The target is the regulatory protein RecX from a Saprospiraceae bacterium, possibly a single domain of it, and the binder is a 123-residue nanobody. Every structure here is a prediction, and each replacement is judged by a model's assessment of the interface, not by experiment.

Target sequence: MNKIYSSKEITLQKLQHYCAYQDRSQKQVEKKLYELKCGREIAGEITLELIKSGYLNEERFARSFVRGKFRINHWGKKKIIHELEVHGITGKLVQIALQEISDEEYENEAFKQIISLAQNSKEIDFAAKQKIFRSLYQKGFESELINSLMDQYFIKKW

Starting nanobody: QVQLVESGGGLVQAGGSLRLSCAASGRTSGVRAYGWFRQAPGKERESVAAIIGGPGVTHYADSVKGRFTISRDNSKNTVYLQMNSLKPEDTAVYYCAAREGLWRGSRSSYEYWGQGTQVTVSS

Predicted complex (target, then binder):
């Protein structure tokens, strides 16, 4: 046994591993420290050290969050923005992170979901179209976008 | 700043086939849809076919369904109209058109047009 670590150093090492596993928000780091029963002053010192060392970076977290939720979970921007707010991320940082999604990628994803839902319906009546709209709306896509793409798919304006 | 050039028109006997091409150049990355339109003498220009979005959703006028096929080759920035079982009623100048994005508050209208190519179907 070559070295003995203090309680703070042990906790810092745990948080470094936690942040290295995936990008974390400051709120996630604070919650983890609370779960480890870290006192308020020591938790503040550890959080500052994580920021200074680059283990904790909220812009990097926000960009990764946007990429993951859009590309893997297929969320629209309204839902992504809402969930970033849950992490305490608002304002310009949200706008920077949303740049991870091009307008073309975003429109194509919504269009793909409309096509898939329409092809799974046996009859395309008003009720089926309402269900398609609600599905995309719940995923966080904007009403104007959904209506425009549905109009184009159902040959109302082509 | 999108330029469209049609080719492949000509004279053909009824029942025959033609393939029109539309070469797109310039800032094509913003294009969301390509369409084929036609105008017969004394008539208004009418839509024939469209191919929309990255997924490539296709639409056809009722008068051409089952006879015409629109397709796209993104590597060549070229849109095609395969016209089969041609009828004298298909005689017209055919135009390729393109439009940009749709949902930022603008209603879609085709902004870019080719010069047109004459198709004449003899009986």

Nanobody residues are numbered sequentially, not by an antibody scheme. The starting design rests against a helical surface and the target's C-terminal tail. CDR2 covers target Asn108, Phe111, Ile115 and Tyr153, while CDR1 forms a salt bridge to target Glu107. CDR3 reaches target Leu145 and Gln152, and joins CDR2 and the framework around the target's terminal Trp158.

The first variant is Gly54Ala/Trp103Glu/Arg107Glu. Gly54 makes a backbone hydrogen bond to target Asn108, Trp103 hydrogen-bonds to target Glu107 and lies against Glu142 and Leu145, and Arg107 sits near the like-charged target Lys157. The variant is a far poorer predicted binder, with no reliable pose. A glutamate at 103 would face two acidic target residues, so repulsion may contribute.

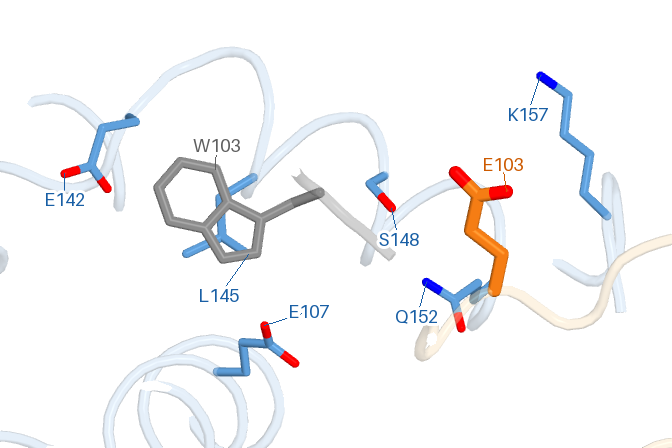
Trp103Glu overlaid on the earlier pose near target Glu107, Glu142 and Leu145, with the old side chain gray, the new one orange and target residues blue. The close-ups each come from a single predicted structure, whose polar contacts are dashed; the text counts only contacts that most of the models share.

Pro55Ile/Trp103Phe/Arg104Trp alters the proline lying on target Asn108, Phe111 and Ile115, along with Trp103 and an arginine that has no lasting contact. The modelled interaction gets much weaker, and the nanobody cannot be placed with confidence. Phenylalanine lacks tryptophan's hydrogen-bond donor, and isoleucine lacks the ring that may brace CDR2.

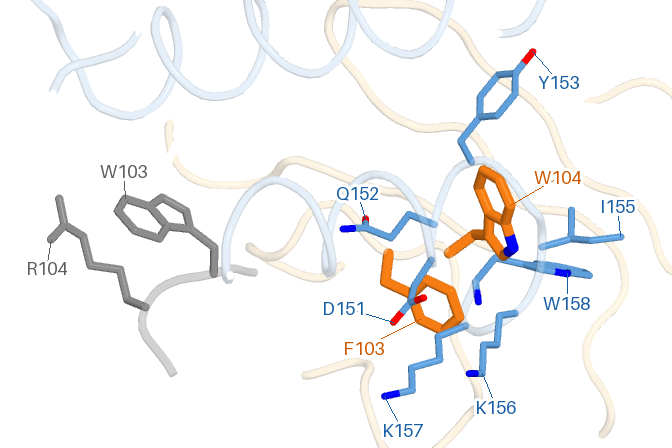
Trp103Phe/Arg104Trp overlaid on the earlier pose, with target Gln152, Lys157 and Trp158.

In Gly53Leu/Gly54Ala/Arg104Asn, both glycines beside target Asn108 acquire side chains; Gly53 only grazes that residue and Phe111. The combination is computed to be strongly unfavorable and yields no dependable pose. Leucine may be too bulky for this closely fitting turn.

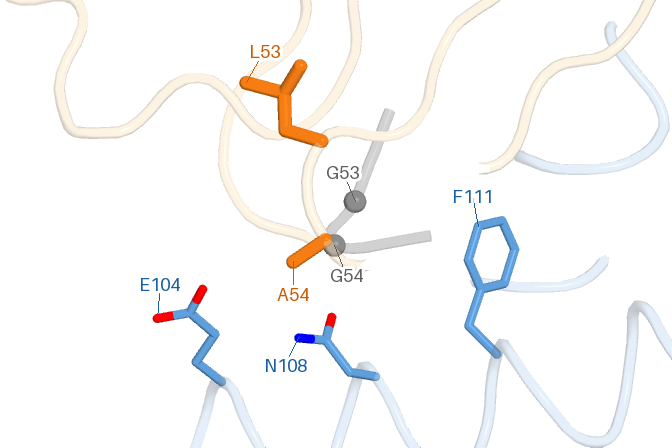
Gly53Leu/Gly54Ala beside target Glu104, Asn108 and Phe111.

Ile52Thr/Gly54Ala/Arg107Ser changes Gly54 and Arg107 together with an isoleucine nestled among target Phe111, Gln152 and Trp158. It is expected to reduce affinity greatly, and the binding mode becomes uncertain. Threonine, smaller and more polar, probably fills the space between the aromatic rings less well.

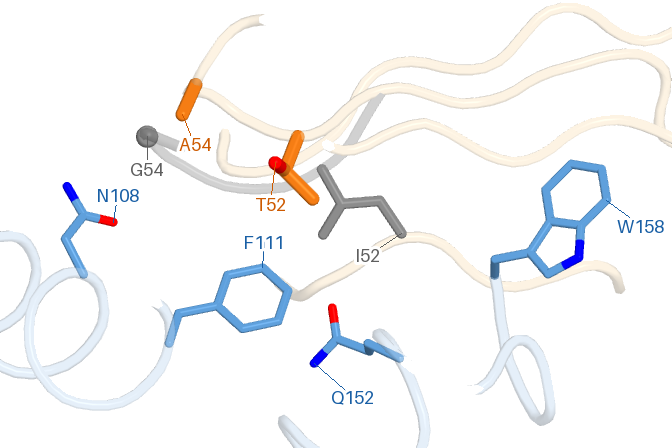
Ile52Thr/Gly54Ala overlaid on the earlier pose, with target Asn108, Phe111 and Trp158.

Ser29Ile/Val57Tyr/Tyr110Met spans all three loops. Ser29 brushes target Glu104, Val57 fits against target Phe111, Ile115 and Tyr153, and Tyr110 rests on target Trp158 while hydrogen-bonding to its backbone. The modelled interface deteriorates sharply, leaving no trustworthy pose. Tyrosine may overfill the valine's site, while methionine gives up an aromatic contact.

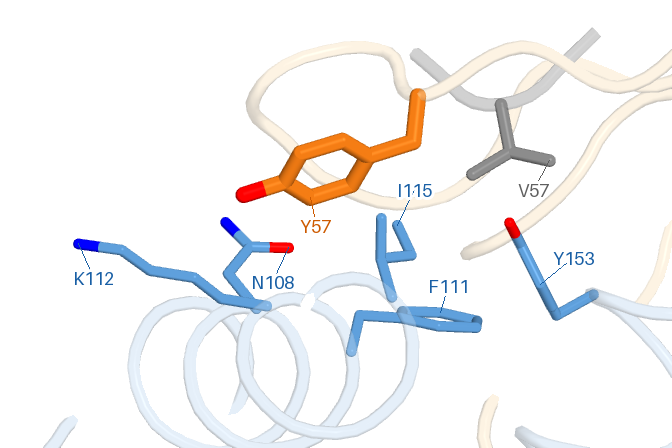
Val57Tyr among target Phe111, Ile115 and Tyr153.

Ile52Val/Gly53Ser/Leu102Arg shortens Ile52, adds a small polar group at 53 and puts a charge in place of the leucine touching target Gln152. The result is a much poorer predicted binder without a settled pose. Even modest changes in CDR2 may disturb its fit, although the three effects cannot be separated.

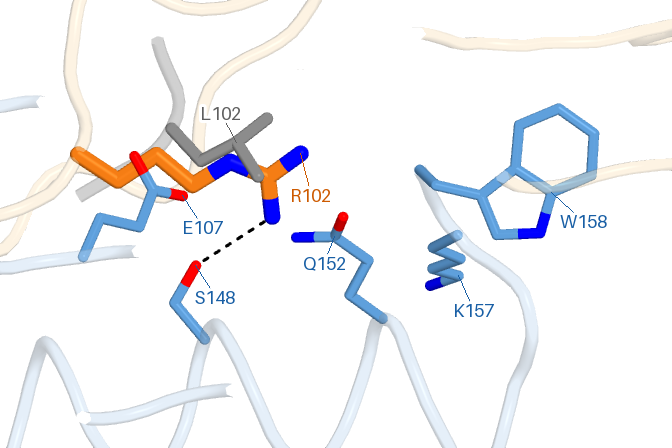
Leu102Arg with target Glu107, Ser148 and Gln152.

Arg32Ser/Gly54Gln/Tyr110Arg replaces the arginine that touches target Glu104 and pairs with Glu107, plus the residues meeting target Asn108 and Trp158. The modelled interaction weakens greatly, and no clear pose emerges. Losing a salt bridge and an aromatic contact together is a plausible cause.

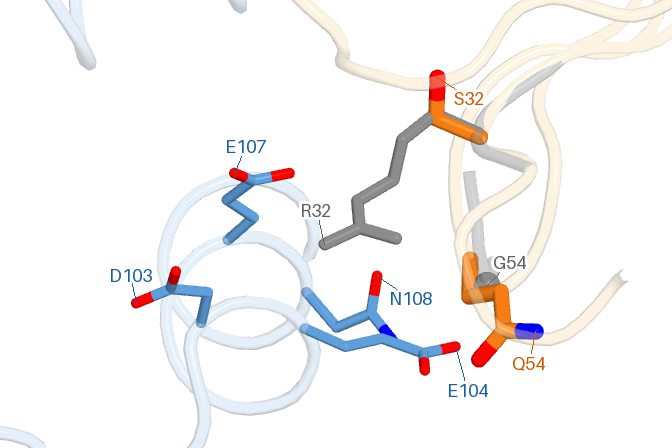
Arg32Ser/Gly54Gln overlaid on the earlier pose, with target Glu104, Glu107 and Asn108.

Ile52Pro/Leu102Ile/Tyr110Leu changes three residues that between them contact target Phe111, Gln152 and Trp158. This set is computed to be unfavorable, and the nanobody docks differently. Pro52 only skims target Ile155, Ile102 meets target Asp151, Phe154 and Ile155, and Leu110 has no stable partner. Removing two supports of Trp158 may have released the original pose.

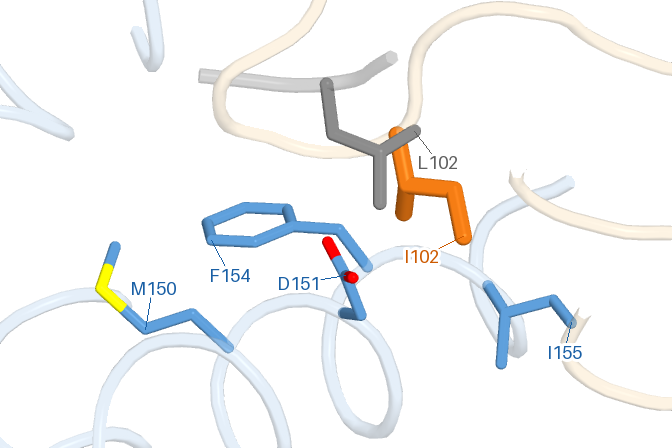
Leu102Ile with the old binder overlaid on the new pose, beside target Asp151, Phe154 and Ile155.

Arg32Leu/Ile52Leu/Val57Ala removes the charge paired with target Glu107 and reshapes two side chains on target Phe111. It is expected to reduce affinity markedly, and the placement is unreliable. All three new residues are nonpolar, which suggests that hydrophobicity cannot substitute for matching shape and charge.

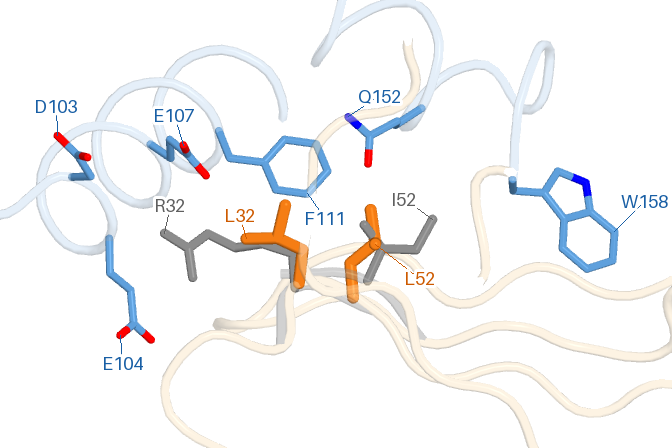
Arg32Leu/Ile52Leu overlaid on the earlier pose, with target Glu107, Phe111 and Trp158.

Arg32Tyr/Ile52Thr/Pro55Leu again alters the salt-bridging arginine and two contacts with target Phe111, this time including the proline. The modelled interface deteriorates severely, with no convincing pose. Tyrosine cannot supply the positive charge, and the other replacements may loosen CDR2.

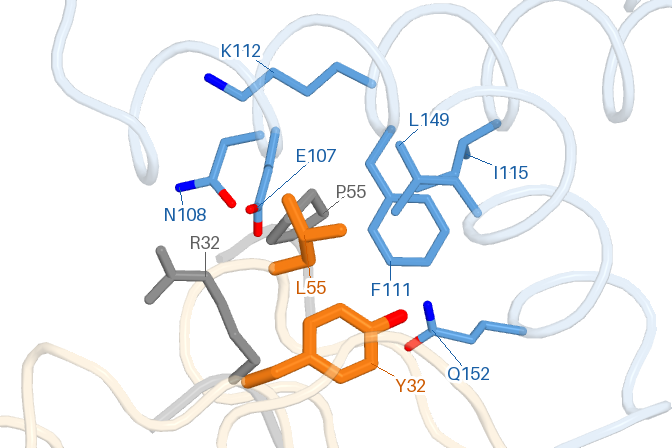
Arg32Tyr/Pro55Leu overlaid on the earlier pose, with target Glu107, Phe111 and Ile115.

Gly54Tyr/Pro55Glu/Tyr110Leu rebuilds the turn over target Asn108, Phe111 and Ile115 and removes the ring next to target Trp158. This is a far poorer predicted binder, whose position remains unresolved. Placing glutamate against a largely nonpolar patch is one likely cost.

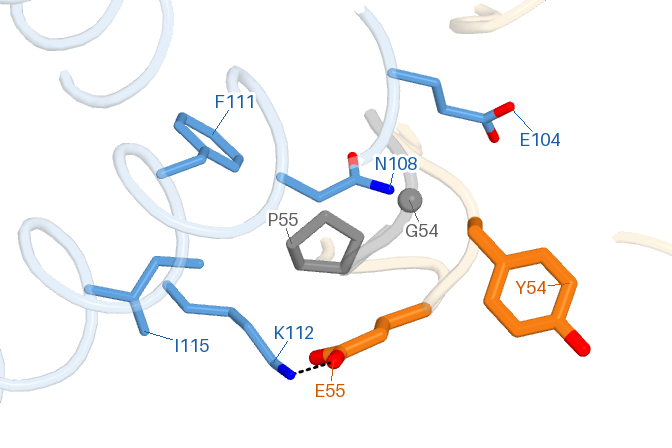
Gly54Tyr/Pro55Glu near target Asn108, Phe111 and Ile115.

Val31Ile/Leu102Arg/Tyr110Phe changes a valine with no persistent contact, the leucine on target Gln152 and the tyrosine on target Trp158. The modelled interaction gets stronger, and this variant replaces the starting design as the best design so far. Phe110 keeps the contact with Trp158 without the hydrogen bond, suggesting that the ring matters more than the hydroxyl. Neither Ile31 nor Arg102 engages the target steadily, so the contacts do not explain the gain.

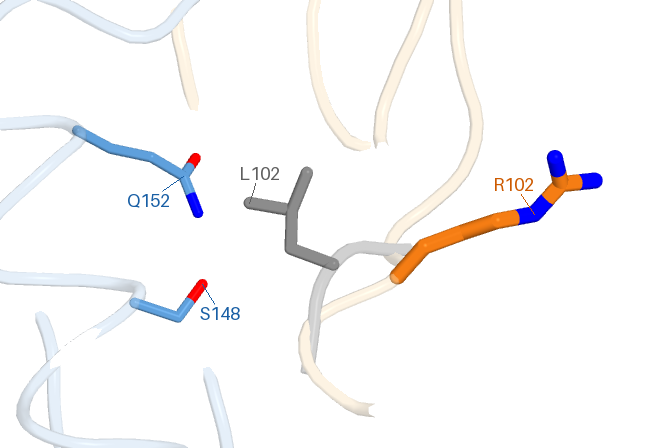
Leu102Arg near target Ser148 and Gln152.

On this background, Arg99Leu/Trp103Lys/Gly105Met remodels CDR3. Arg99 hydrogen-bonds to target Gln152, Trp103 lies on target Glu107, Glu142, Glu144 and Leu145 with a hydrogen bond to Glu107, and Gly105 has no regular partner. The modelled interface improves, and all three replacements are kept.

The pose shifts. Leu99 hardly reaches target Gln152, but the Lys103 backbone and Arg32 now hydrogen-bond to it, and Met105 lies across target Gln152, Ile155 and Trp158. Framework Phe37 gains a contact with Trp158 and Ser47 bonds to its backbone, while His59 loses some packing. Arg102 now occupies much of the tryptophan's former site, where its charge suits the target's glutamates. The gain probably comes from this rearrangement as a whole.

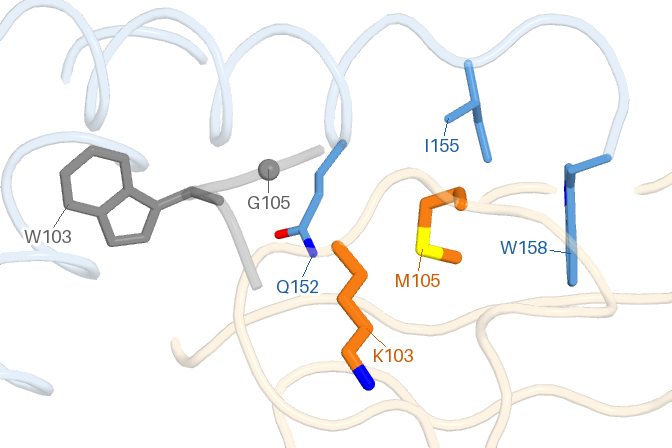
Trp103Lys/Gly105Met with the old binder overlaid on the new pose, beside target Gln152, Ile155 and Trp158.

Gly101Ser/Arg102Ala/Phe110Thr is made from that design. Gly101 has a backbone hydrogen bond to target Gln152, and Phe110 touches target Trp158. Arg102 forms salt bridges to target Glu107 and Glu144, hydrogen-bonds to Ser148 and runs along Leu145 and Leu149. The change is computed to be highly unfavorable, and no firm pose remains. Alanine can supply neither the arginine's reach nor its charge, and threonine removes the ring at 110, so both probably contribute.

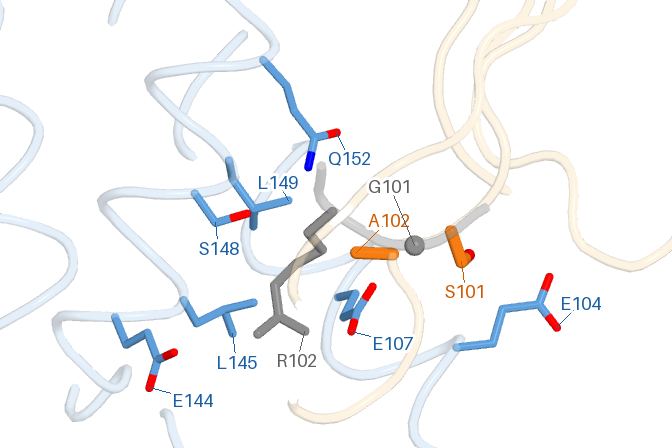
Gly101Ser/Arg102Ala with target Glu107, Glu144, Ser148 and Gln152.

Gly54Gln/His59Leu/Arg102Asn replaces the same arginine, the glycine bonded to target Asn108, and a histidine that bonds to the backbone of target Tyr153 and touches Ile155. The modelled interaction becomes far weaker, without a credible pose. Asparagine is short and neutral, and leucine cannot make the histidine's hydrogen bond, which may account for the loss.

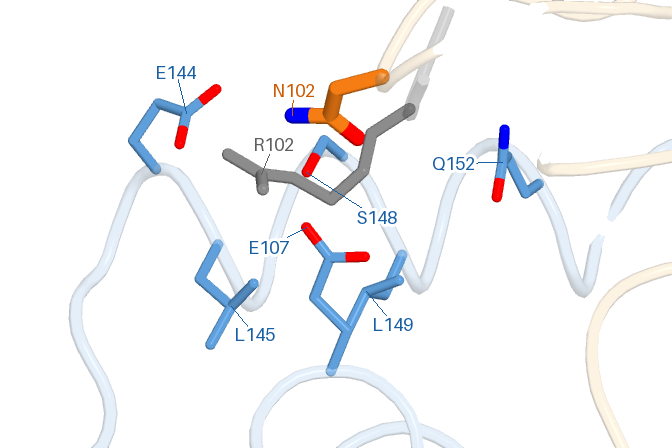
Arg102Asn overlaid on the earlier pose, with target Glu107, Glu144 and Ser148.

Gly54Gln/Gly56Ala/Arg107Glu changes the glycine at target Asn108 and two residues that make no steady contact in the best design so far. It is expected to enhance affinity and is carried forward. Gln54 packs against Asn108 in place of the backbone hydrogen bond, while Ala56 and binder Glu107 stay clear of the target. Ala49 gains a backbone hydrogen bond to target Trp158 and His59 touches that residue again, whereas Ile52 and Pro55 leave target Phe111 and Pro55 also leaves Asn108.

A closer hold on the tail may explain the gain. Gly54Gln and Arg107Glu both appeared in poorer variants, a reminder that a combined result does not settle the worth of each replacement.

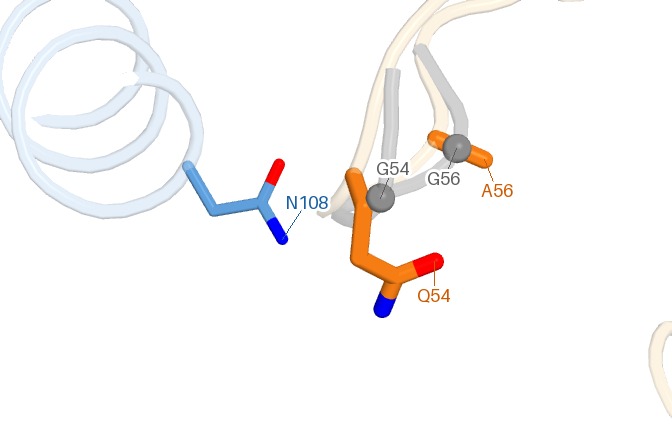
Gly54Gln/Gly56Ala beside target Asn108.

Val57Trp/Arg102Asn/Met105Tyr alters the valine on target Phe111, Ile115 and Tyr153, the arginine paired with target Glu107, and the methionine on target Gln152, Ile155 and Trp158. The variant is a much poorer predicted binder and adopts another pose. Trp57 moves to target Ile124, Lys129 and Phe154, Asn102 just reaches target Phe111 and Ile115, and Tyr105 retains Ile155 and Trp158. Extra bulk at 57 and the lost salt bridge may together dislodge the nanobody.

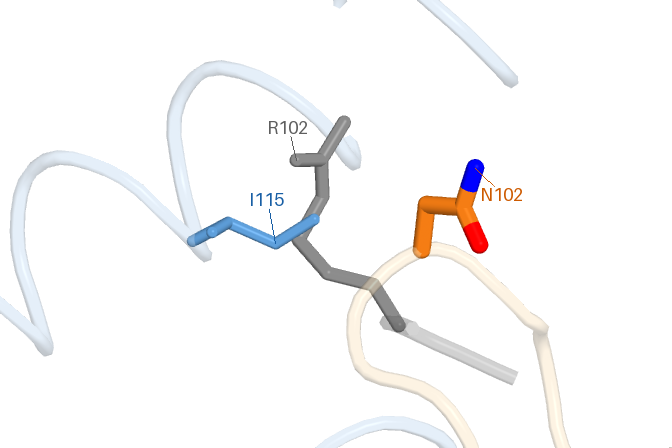
Arg102Asn with the old binder overlaid on the new pose, near target Ile115.

The best design overall carries Val31Ile/Gly54Gln/Gly56Ala/Arg99Leu/Leu102Arg/Trp103Lys/Gly105Met/Arg107Glu/Tyr110Phe. It is a far better predicted binder than the start, and its interface is modelled with confidence.

Final nanobody: QVQLVESGGGLVQAGGSLRLSCAASGRTSGIRAYGWFRQAPGKERESVAAIIGQPAVTHYADSVKGRFTISRDNSKNTVYLQMNSLKPEDTAVYYCAALEGRKRMSESSFEYWGQGTQVTVSS

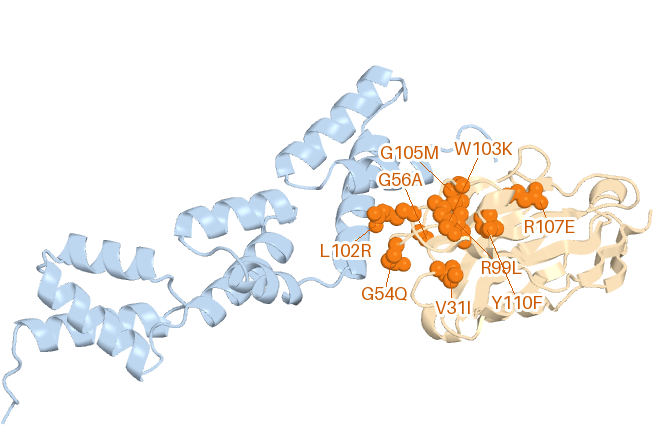
The final complex, with the target pale blue, the binder pale orange and side chains that differ from the start as orange spheres.

The predictions favor a binder that encloses target Trp158 with nonpolar and aromatic side chains, here Phe37, Ala50, His59, Met105 and Phe110, while Ser47 and Ala49 add hydrogen bonds. They favor long, positive side chains at 32 and 102 facing target Glu107, with Arg102 also reaching Leu145, Ser148 and Leu149. Target Gln152 is met by Arg32, Ile52 and the backbone of Gly101 and Lys103. The patch formed by target Phe111, Ile115 and Tyr153 suits compact nonpolar residues, with Val57 touching all three and Pro55 resting on Ile115.

Every variant that replaces Arg32, Ile52, Gly53, Pro55, Val57 or the installed Arg102, or removes the aromatic ring at 110, is a poorer predicted binder. The predictions therefore advise against those changes, and perhaps against acidic residues facing the target's glutamates. Because replacements are always made in threes, these preferences remain inferences about individual positions.